# Designing a helical minibinder against a phage gp6-like head-tail connector protein

The surface that the binder covered was a largely helical face of a phage gp6-like head-tail connector protein from a Candidatus Bathyarchaeota archaeon. Aromatic and aliphatic side chains filled its middle, and acidic residues ran along one side. The binder, 74 residues long, laid two helices and their connecting loop across this face.

Target sequence: MASVTPEGVRNRINLSSSDIDDPTVTEFIVDACAEVEIETGRTINYSSCLQAEAAAITNLAAIYCLVYISGGVASGLSYKIGSLSVSEAGSGPSLSGKADTLYREAQRLIERLRKPYLGRV

Starting binder sequence: SEKQAIYAELDYRALRIINLFADAIAFMKKNPEKFSQELLDLFIKIYLEKIEDFKRYRKEVAEAIAEEEREENN

Predicted structure:
Amino acid sequence: MASVTPEGVRNRINLSSSDIDDPTVTEFIVDACAEVEIETGRTINYSSCLQAEAAAITNLAAIYCLVYISGGVASGLSYKIGSLSVSEAGSGPSLSGKADTLYREAQRLIERLRKPYLGRV
Amino acid sequence: SEKQAIYAELDYRALRIINLFADAIAFMKKNPEKFSQELLDLFIKIYLEKIEDFKRYRKEVAEAIAEEEREENN
Repeated sequence: MASVTPEGVRNRINLSSSDIDDPTVTEFIVDACAEVEIETGRTINYSSCLQAEAAAITNLAAIYCLVYISGGVASGLSYKIGSLSVSEAGSGPSLSGKADTLYREAQRLIERLRKPYLGRV
Repeated sequence: SEKQAIYAELDYRALRIINLFADAIAFMKKNPEKFSQELLDLFIKIYLEKIEDFKRYRKEVAEAIAEEEREENN
């Protein structure tokens, strides 16, 4: 069984606790867990779940963190986003490439886990 | 009921996600110079798709709750 933690989420996108604190990341973990539950029809305890579930939740929560920082709520952190882009100066994947990878991997995992939760037809 | 409580929690989380993405889109549109064009294009597309998906989900939840209430009254 696996667990989704704020440190695990931040590590996926190279942020520290000074960039985004644990309570904020935890709310995004709960939101991401709900997204996976909605998309798959499963009931998930993010503190004790399958590795595929934890990976999907972690990736989505990381995207939410990037959205939060990008959305101007954390304007004092905009240099961190630019620093991530600059640290890849001409050789590494861009921040947009990292976000795309996180999204595609989360969608792949969701498709493997998918069961319609609401059962509508 | 337990089913209604589950729907209410998921509906609330869907609304949080919609608002997060809508706020991000508004910020990016007001501050395009802070983002590469590639990042703007990717994030706006993802956010718009997620917003519409979750709005659709919320409508389905409302319909499911209404149907359950009708059945309980019969």

In the starting model, the binder's first helix rested on the target's F28, Y64, V67 and Y68 and formed salt bridges with its E27 and D31. The second helix stretched from the target's S96 and A99 to its E35 and I38. Each variant was made from the best design so far, called the current lead, and compared with it. All structures described here, and all gains, losses and ties in affinity, were estimated by computation and not measured.

## The centre of the interface

The first variant carried L20I, and predicted affinity decreased. In the starting design, the binder's L20 sat on the first helix and packed against the target's F28, Y64, V67 and Y68. The variant could not be placed on the target with confidence, so its contacts were unknown. Isoleucine has the same volume as leucine but branches closer to the backbone, which suggested that this mostly aromatic patch was sensitive to shape as well as hydrophobicity.

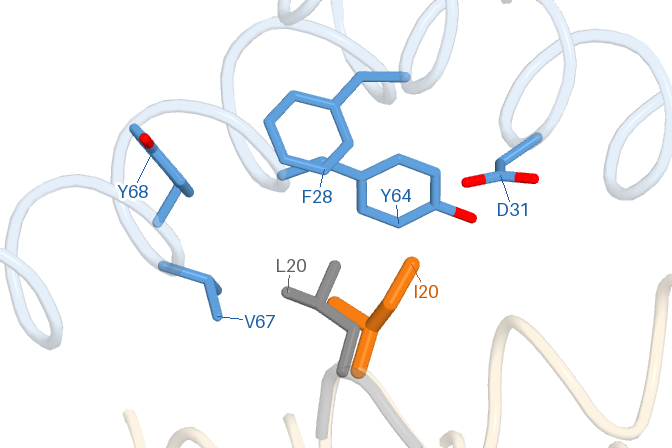
The L20I swap beside target residues F28, Y64, V67 and Y68, with the old side chain in gray, the new one in orange and the target's residues in blue. Dashes in these pictures mark polar contacts in a single prediction; only those that persist from model to model count as bonds in the text.

Swapping R16M and E49S together caused a large decrease in predicted affinity. The binder's R16, on the first helix, had packed on the target's D31 and formed a salt bridge with it, while E49, on the second, had only grazed the target's Y103. No reliable pose emerged for the variant. Methionine is long and flexible but has no charge to offer an aspartate, so the loss of that salt bridge was a plausible cause. Neither swap was tried alone, however, and the blame could not be divided.

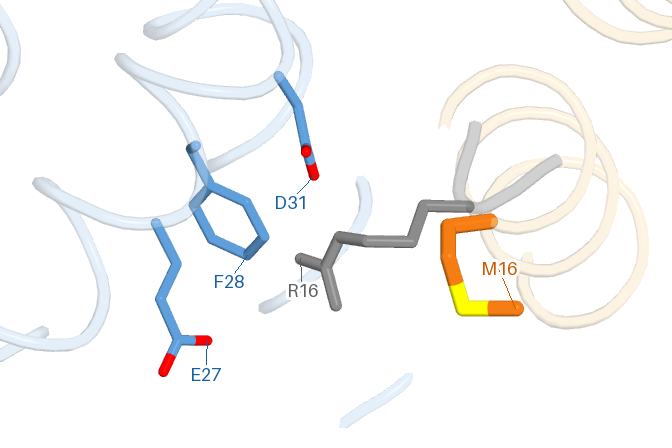
The R16M swap, with target residues E27, F28 and D31.

With Y47H, predicted affinity decreased sharply. The binder's Y47 had reached from the second helix to pack on the target's V67, and the histidine variant gave no dependable model of the complex. Histidine's ring is smaller and more polar than tyrosine's, and probably made a poorer cover for a nonpolar valine.

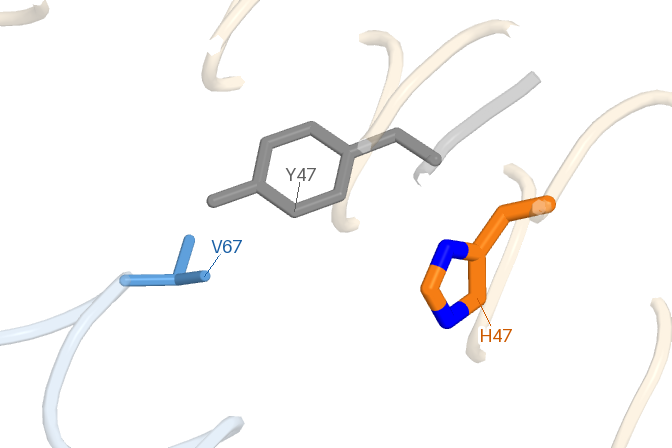
The Y47H swap, with target residue V67.

F21N also brought a steep decrease in predicted affinity. From the first helix, the binder's F21 had packed against the target's Y64 and V67. Where the asparagine variant would sit remained uncertain. A short amide supplies little nonpolar surface and is costly to bury without hydrogen-bond partners, so it was probably ill suited to this hydrophobic spot.

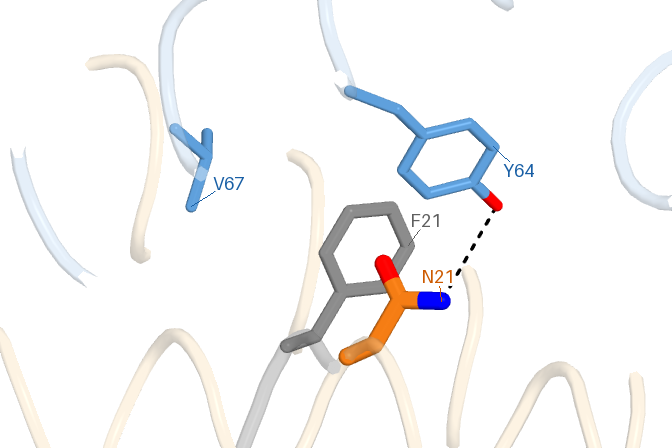
The F21N swap, with target residues Y64 and V67.

Predicted affinity decreased greatly with R13M. The binder's R13, also on the first helix, had done two jobs: its charged tip formed salt bridges with the target's E27 and D31, and the side chain packed along the target's V30, D31 and A34. The variant yielded no trustworthy pose. Methionine could in principle imitate the packing but not the salt bridges, which suggested that the positive charge mattered. The starting design remained the current lead.

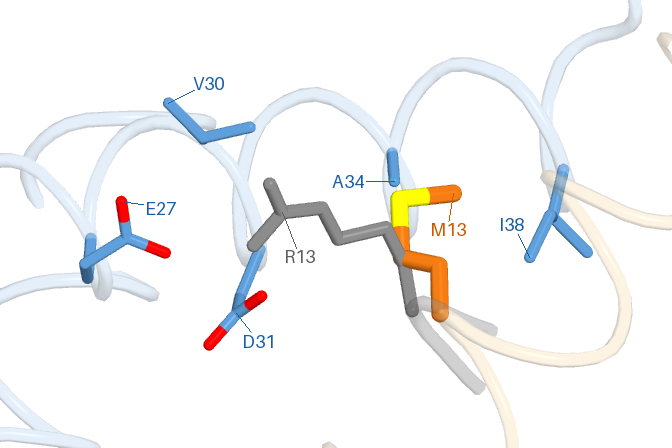
The R13M swap, with the variant laid onto the earlier design's pose, near target residues E27, V30, D31, A34 and I38.

## The acidic edge and the aromatic patch

D53R produced a large increase in predicted affinity. The binder's D53, on the second helix, had made no lasting contact with the target, whereas the arginine formed a salt bridge with the target's E39. Elsewhere, the binder's F43 gained packing on the target's L95, and its I46 lost packing on the target's Y103. The charge reversal probably helped in two ways, by removing a negative charge from an acidic neighbourhood and by supplying a positive one on a side chain long enough to reach a partner. This variant became the current lead.

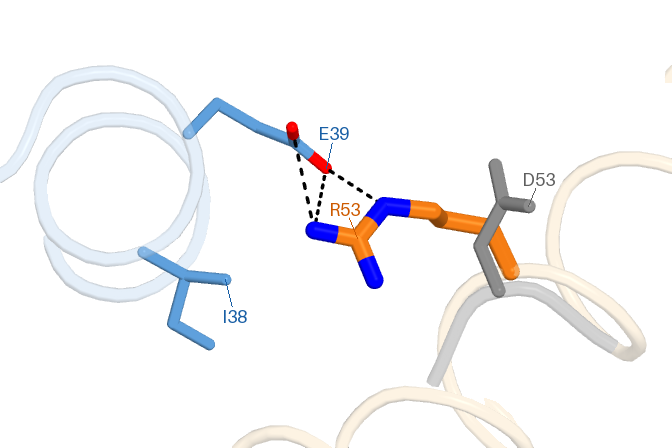
The D53R swap, with target residues I38 and E39.

When L20A was made on that lead, predicted affinity decreased heavily. The binder's leucine had lain against the target's F28, Y64, V67 and Y68, and with alanine the complex could not be modelled confidently. A lone methyl group would leave much of that patch uncovered. Read alongside L20I, the result suggested that the position needed both the bulk and the shape of leucine, with loss of bulk the costlier change.

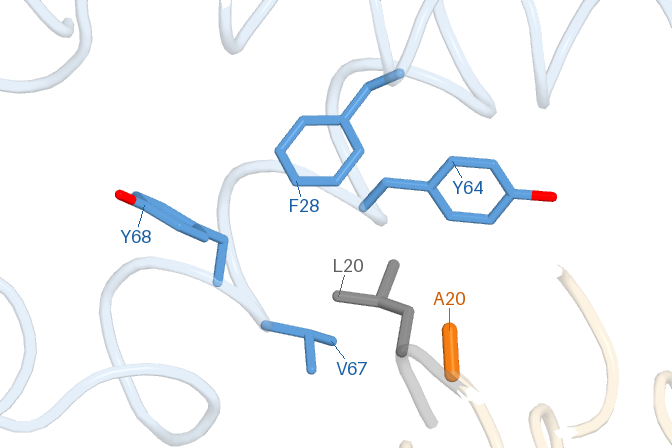
The L20A swap, with target residues F28, Y64, V67 and Y68.

## The binder's outer surface and the rim

E60Q left predicted affinity essentially unchanged. Position 60 lay far along the binder's second helix, and neither glutamate nor glutamine made steady contact with the target. The binder's F43 lost its packing on the target's L95, without apparent cost. Removing a negative charge this far from the interface seemed to matter little.

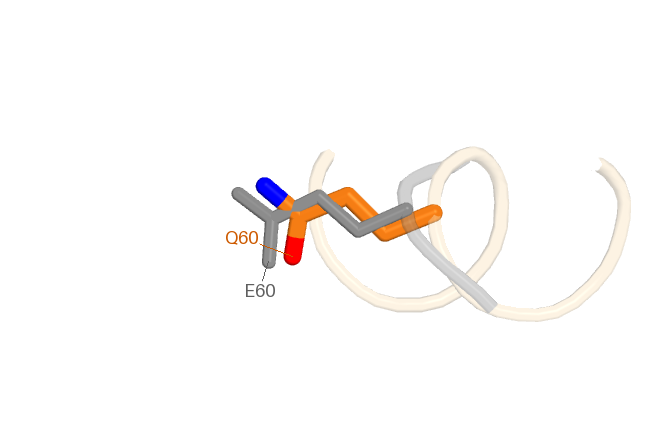
The E60Q swap, with no target residue close enough to be drawn.

For E63A, predicted affinity held about level. This position, one turn further along the same helix, was clear of the target before and after. Other contacts shifted: the binder's L42 and I46 picked up packing on the target's A99 and Y103, respectively, while its F43 left the target's L95. The binder's K45 also came near the target's R104, which carried the same charge. These shifts added up to no evident benefit.

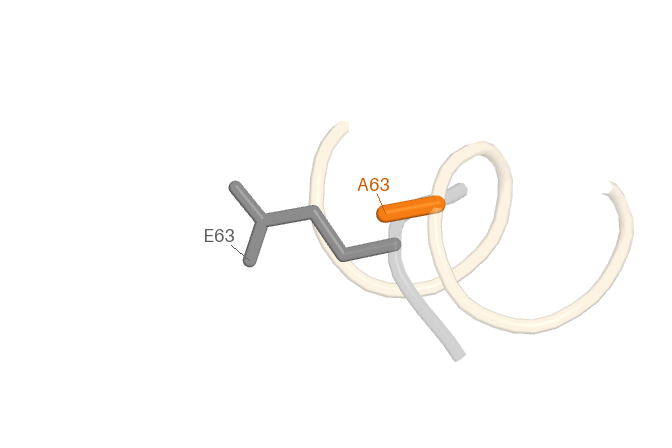
The E63A swap, with no target residue close enough to be drawn.

Combining E60Q and E63A made no appreciable difference to predicted affinity. Both binder positions again stayed away from the target. Although the target face was acidic along one side, shedding distant negative charges did not reproduce the effect of D53R.

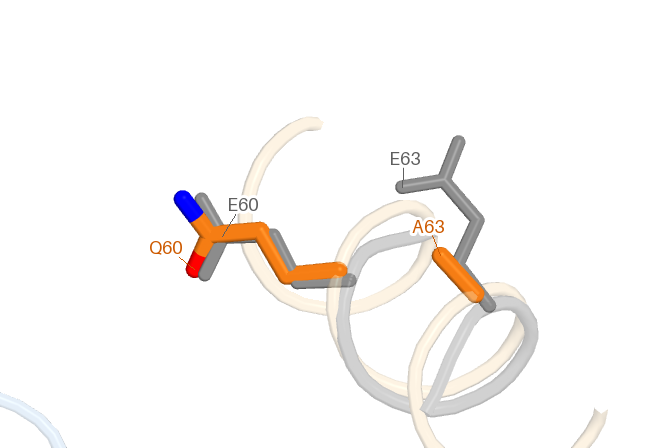
The E60Q and E63A swaps, with no target residue close enough to be drawn.

Q37K was neutral for predicted affinity. Near the start of the binder's second helix, neither the glutamine nor the lysine engaged the target steadily, so the added positive charge had no partner there. The contact between the binder's F43 and the target's L95 dropped out once more, and its repeated loss in neutral variants suggested that it contributed little.

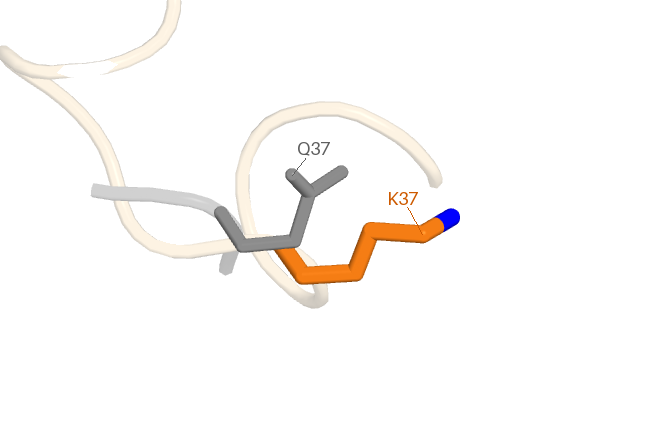
The Q37K swap, with no target residue close enough to be drawn.

After F27Y, predicted affinity stayed about the same. Toward the end of the binder's first helix, F27 had rested on the target's S70, G71 and G72. Tyrosine kept S70 and G71 and touched V73 in place of G72, while the binder's K50 gained packing on the target's E35. This rim of small residues apparently accommodated an extra hydroxyl without rewarding it. The design carrying only D53R was still the current lead.

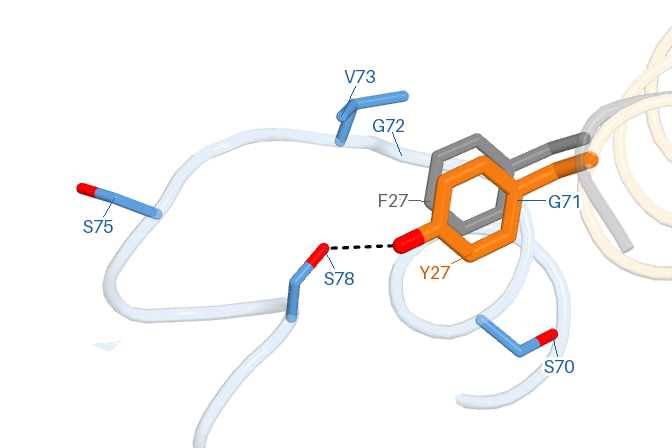
The F27Y swap, with target residues S70, G71, G72 and V73.

R58Q increased predicted affinity. Neither the arginine nor the glutamine, on the binder's second helix, held any steady contact with the target. Elsewhere, the binder's A24, L42 and F43 gained packing on the target's V67, A99 and L66, respectively. Its R16, F27 and L42 lost packing on the target's D31, S70 and S96, in that order. The binder may have settled a little differently, but the contacts did not clearly explain the gain. R58Q joined D53R in the current lead.

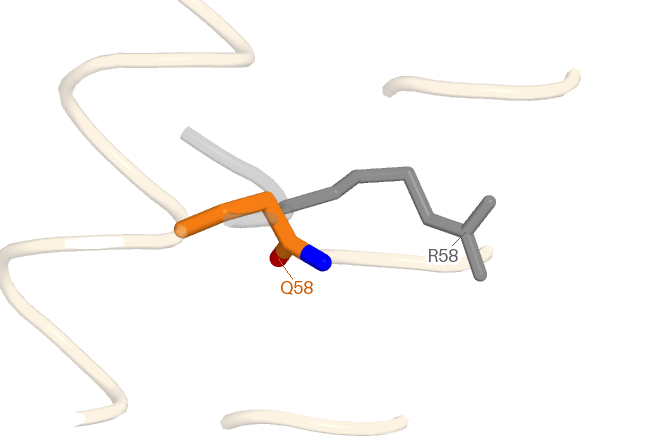
The R58Q swap, with no target residue close enough to be drawn.

Q37K was then tried on this new background, and predicted affinity showed no real change. As before, the binder's position 37 made no sustained contact with the target as either glutamine or lysine.

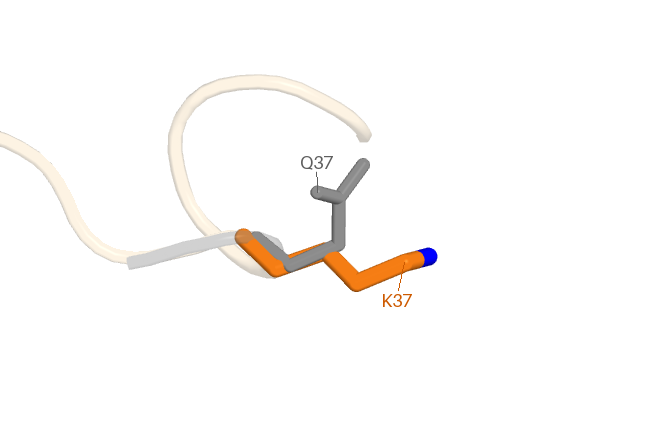
The Q37K swap, with no target residue close enough to be drawn.

Pairing D11E with Q37K gave an increase in predicted affinity. D11E lengthened an acidic side chain on the binder's first helix, but neither swapped position touched the target steadily before or after. The new contact lay in the binder's loop, where F35 packed on the target's I81. Because Q37K alone had been neutral, the gain pointed to D11E or to the combination, though D11E was never tried by itself. Glutamate favors helices more than aspartate does and may have steadied the binder, but the contacts left the cause open. Both swaps were carried into the current lead.

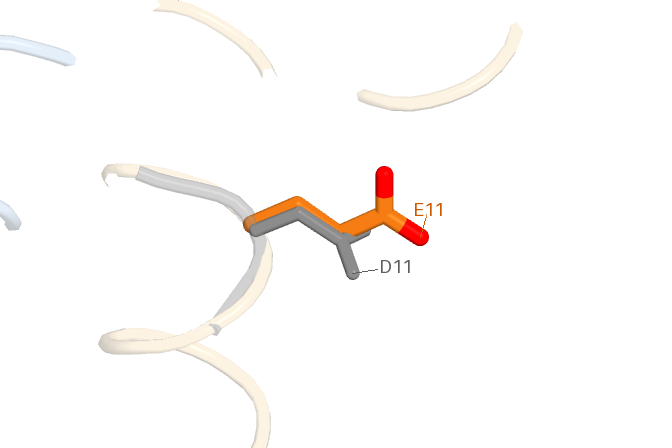
The D11E swap, with no target residue close enough to be drawn.

## The two flanks of the interface

With L48P and R53K together, predicted affinity barely moved. Position 48, in the binder's second helix, made no steady target contact as leucine or proline. At binder position 53, arginine had packed on the target's E39 and formed a salt bridge with it. Lysine kept the packing, made its salt bridge with the target's E35 instead, and hydrogen-bonded to the target's Q107.

Around it, the binder's K45 and R56 gained salt bridges with the target's D100 and E39, respectively, and its K50 packed on the target's E35. The binder's F35 lost the target's I81. Extra salt bridges thus brought no net gain. Proline usually strains a helix, so the neutral prediction was weak grounds for using it there.

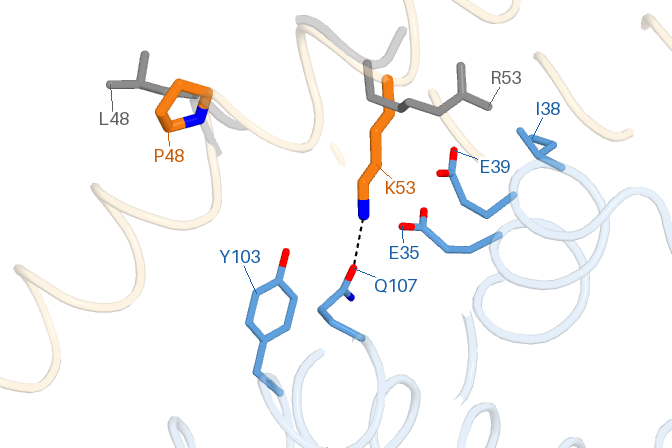
The R53K and L48P swaps, with target residues E35, I38, E39, Y103 and Q107.

R53K alone also left predicted affinity about where it had been. The binder's lysine packed on the target's E39 and hydrogen-bonded to its Q107, but the arginine's salt bridge was gone. Across aspartate, arginine and lysine, the pattern suggested that a long, positive side chain near this acidic edge mattered more than any particular pairing.

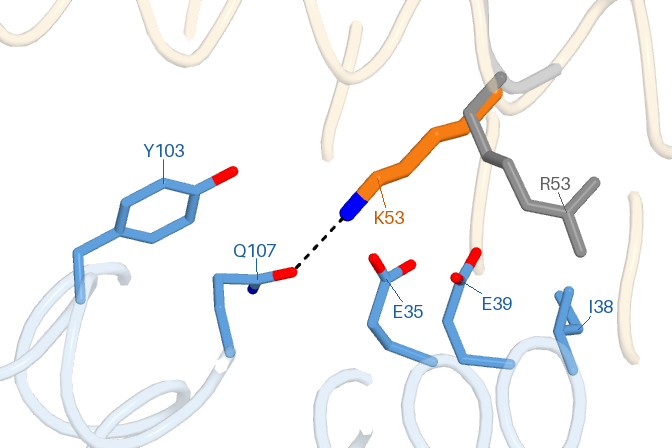
The R53K swap, with target residues E35, I38, E39, Y103 and Q107.

F27I had no notable effect on predicted affinity. In the current lead, the binder's F27 packed on the target's G71, which isoleucine only brushed. Since tyrosine had also been tolerated, this rim position appeared to contribute little and not to require an aromatic ring.

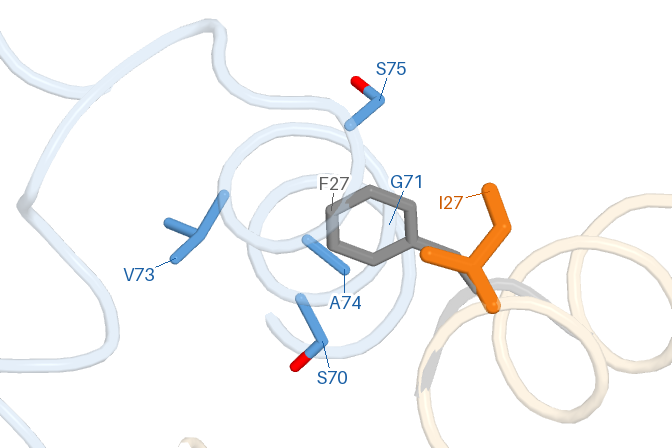
The F27I swap, with target residues S70, G71, V73, A74 and S75.

## What this target wants from a binder

The best design overall carried D11E, Q37K, D53R and R58Q. Its predicted affinity showed a large increase over the starting design, and its interface was modelled with confidence.

Final binder sequence: SEKQAIYAELEYRALRIINLFADAIAFMKKNPEKFSKELLDLFIKIYLEKIERFKRYQKEVAEAIAEEEREENN

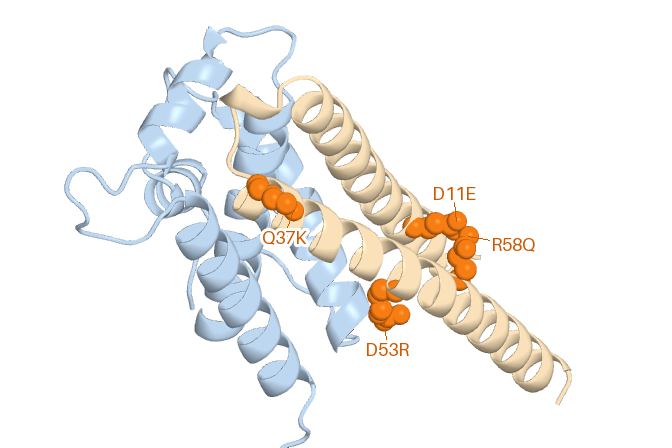
The whole final complex, with the target in pale blue, the binder in pale orange and the side chains that differ from the start as orange spheres.

At the centre, the predictions favored large, well-fitted hydrophobic side chains. These were leucine at binder position 20, against the target's F28, Y64, V67 and Y68, and phenylalanine at 21, against its Y64 and V67. Tyrosine was preferred to histidine at binder position 47, although its starting contact with the target's V67 was not evident in the final model. The binder's L10, I17, L42, F43, I46 and Y57 supplied further packing but were never varied.

Along the acidic side, the predictions favored long, positive side chains: arginine at binder position 13 for the target's E27 and D31, and arginine or lysine at 53 near its E39. The binder's R16 and K50 fitted the same pattern, pairing with the target's D31 and E35, though R16 was changed only alongside another swap and K50 not at all. Binder positions 27, 60 and 63 were tolerant, while R58Q and the D11E and Q37K pair raised predicted affinity for reasons that remained unclear.

The changes to avoid, according to the predictions, were shrinking or reshaping the binder's L20, putting smaller polar residues at 21 or 47, removing the charge at 13, and leaving an aspartate at 53 beside the target's acidic edge.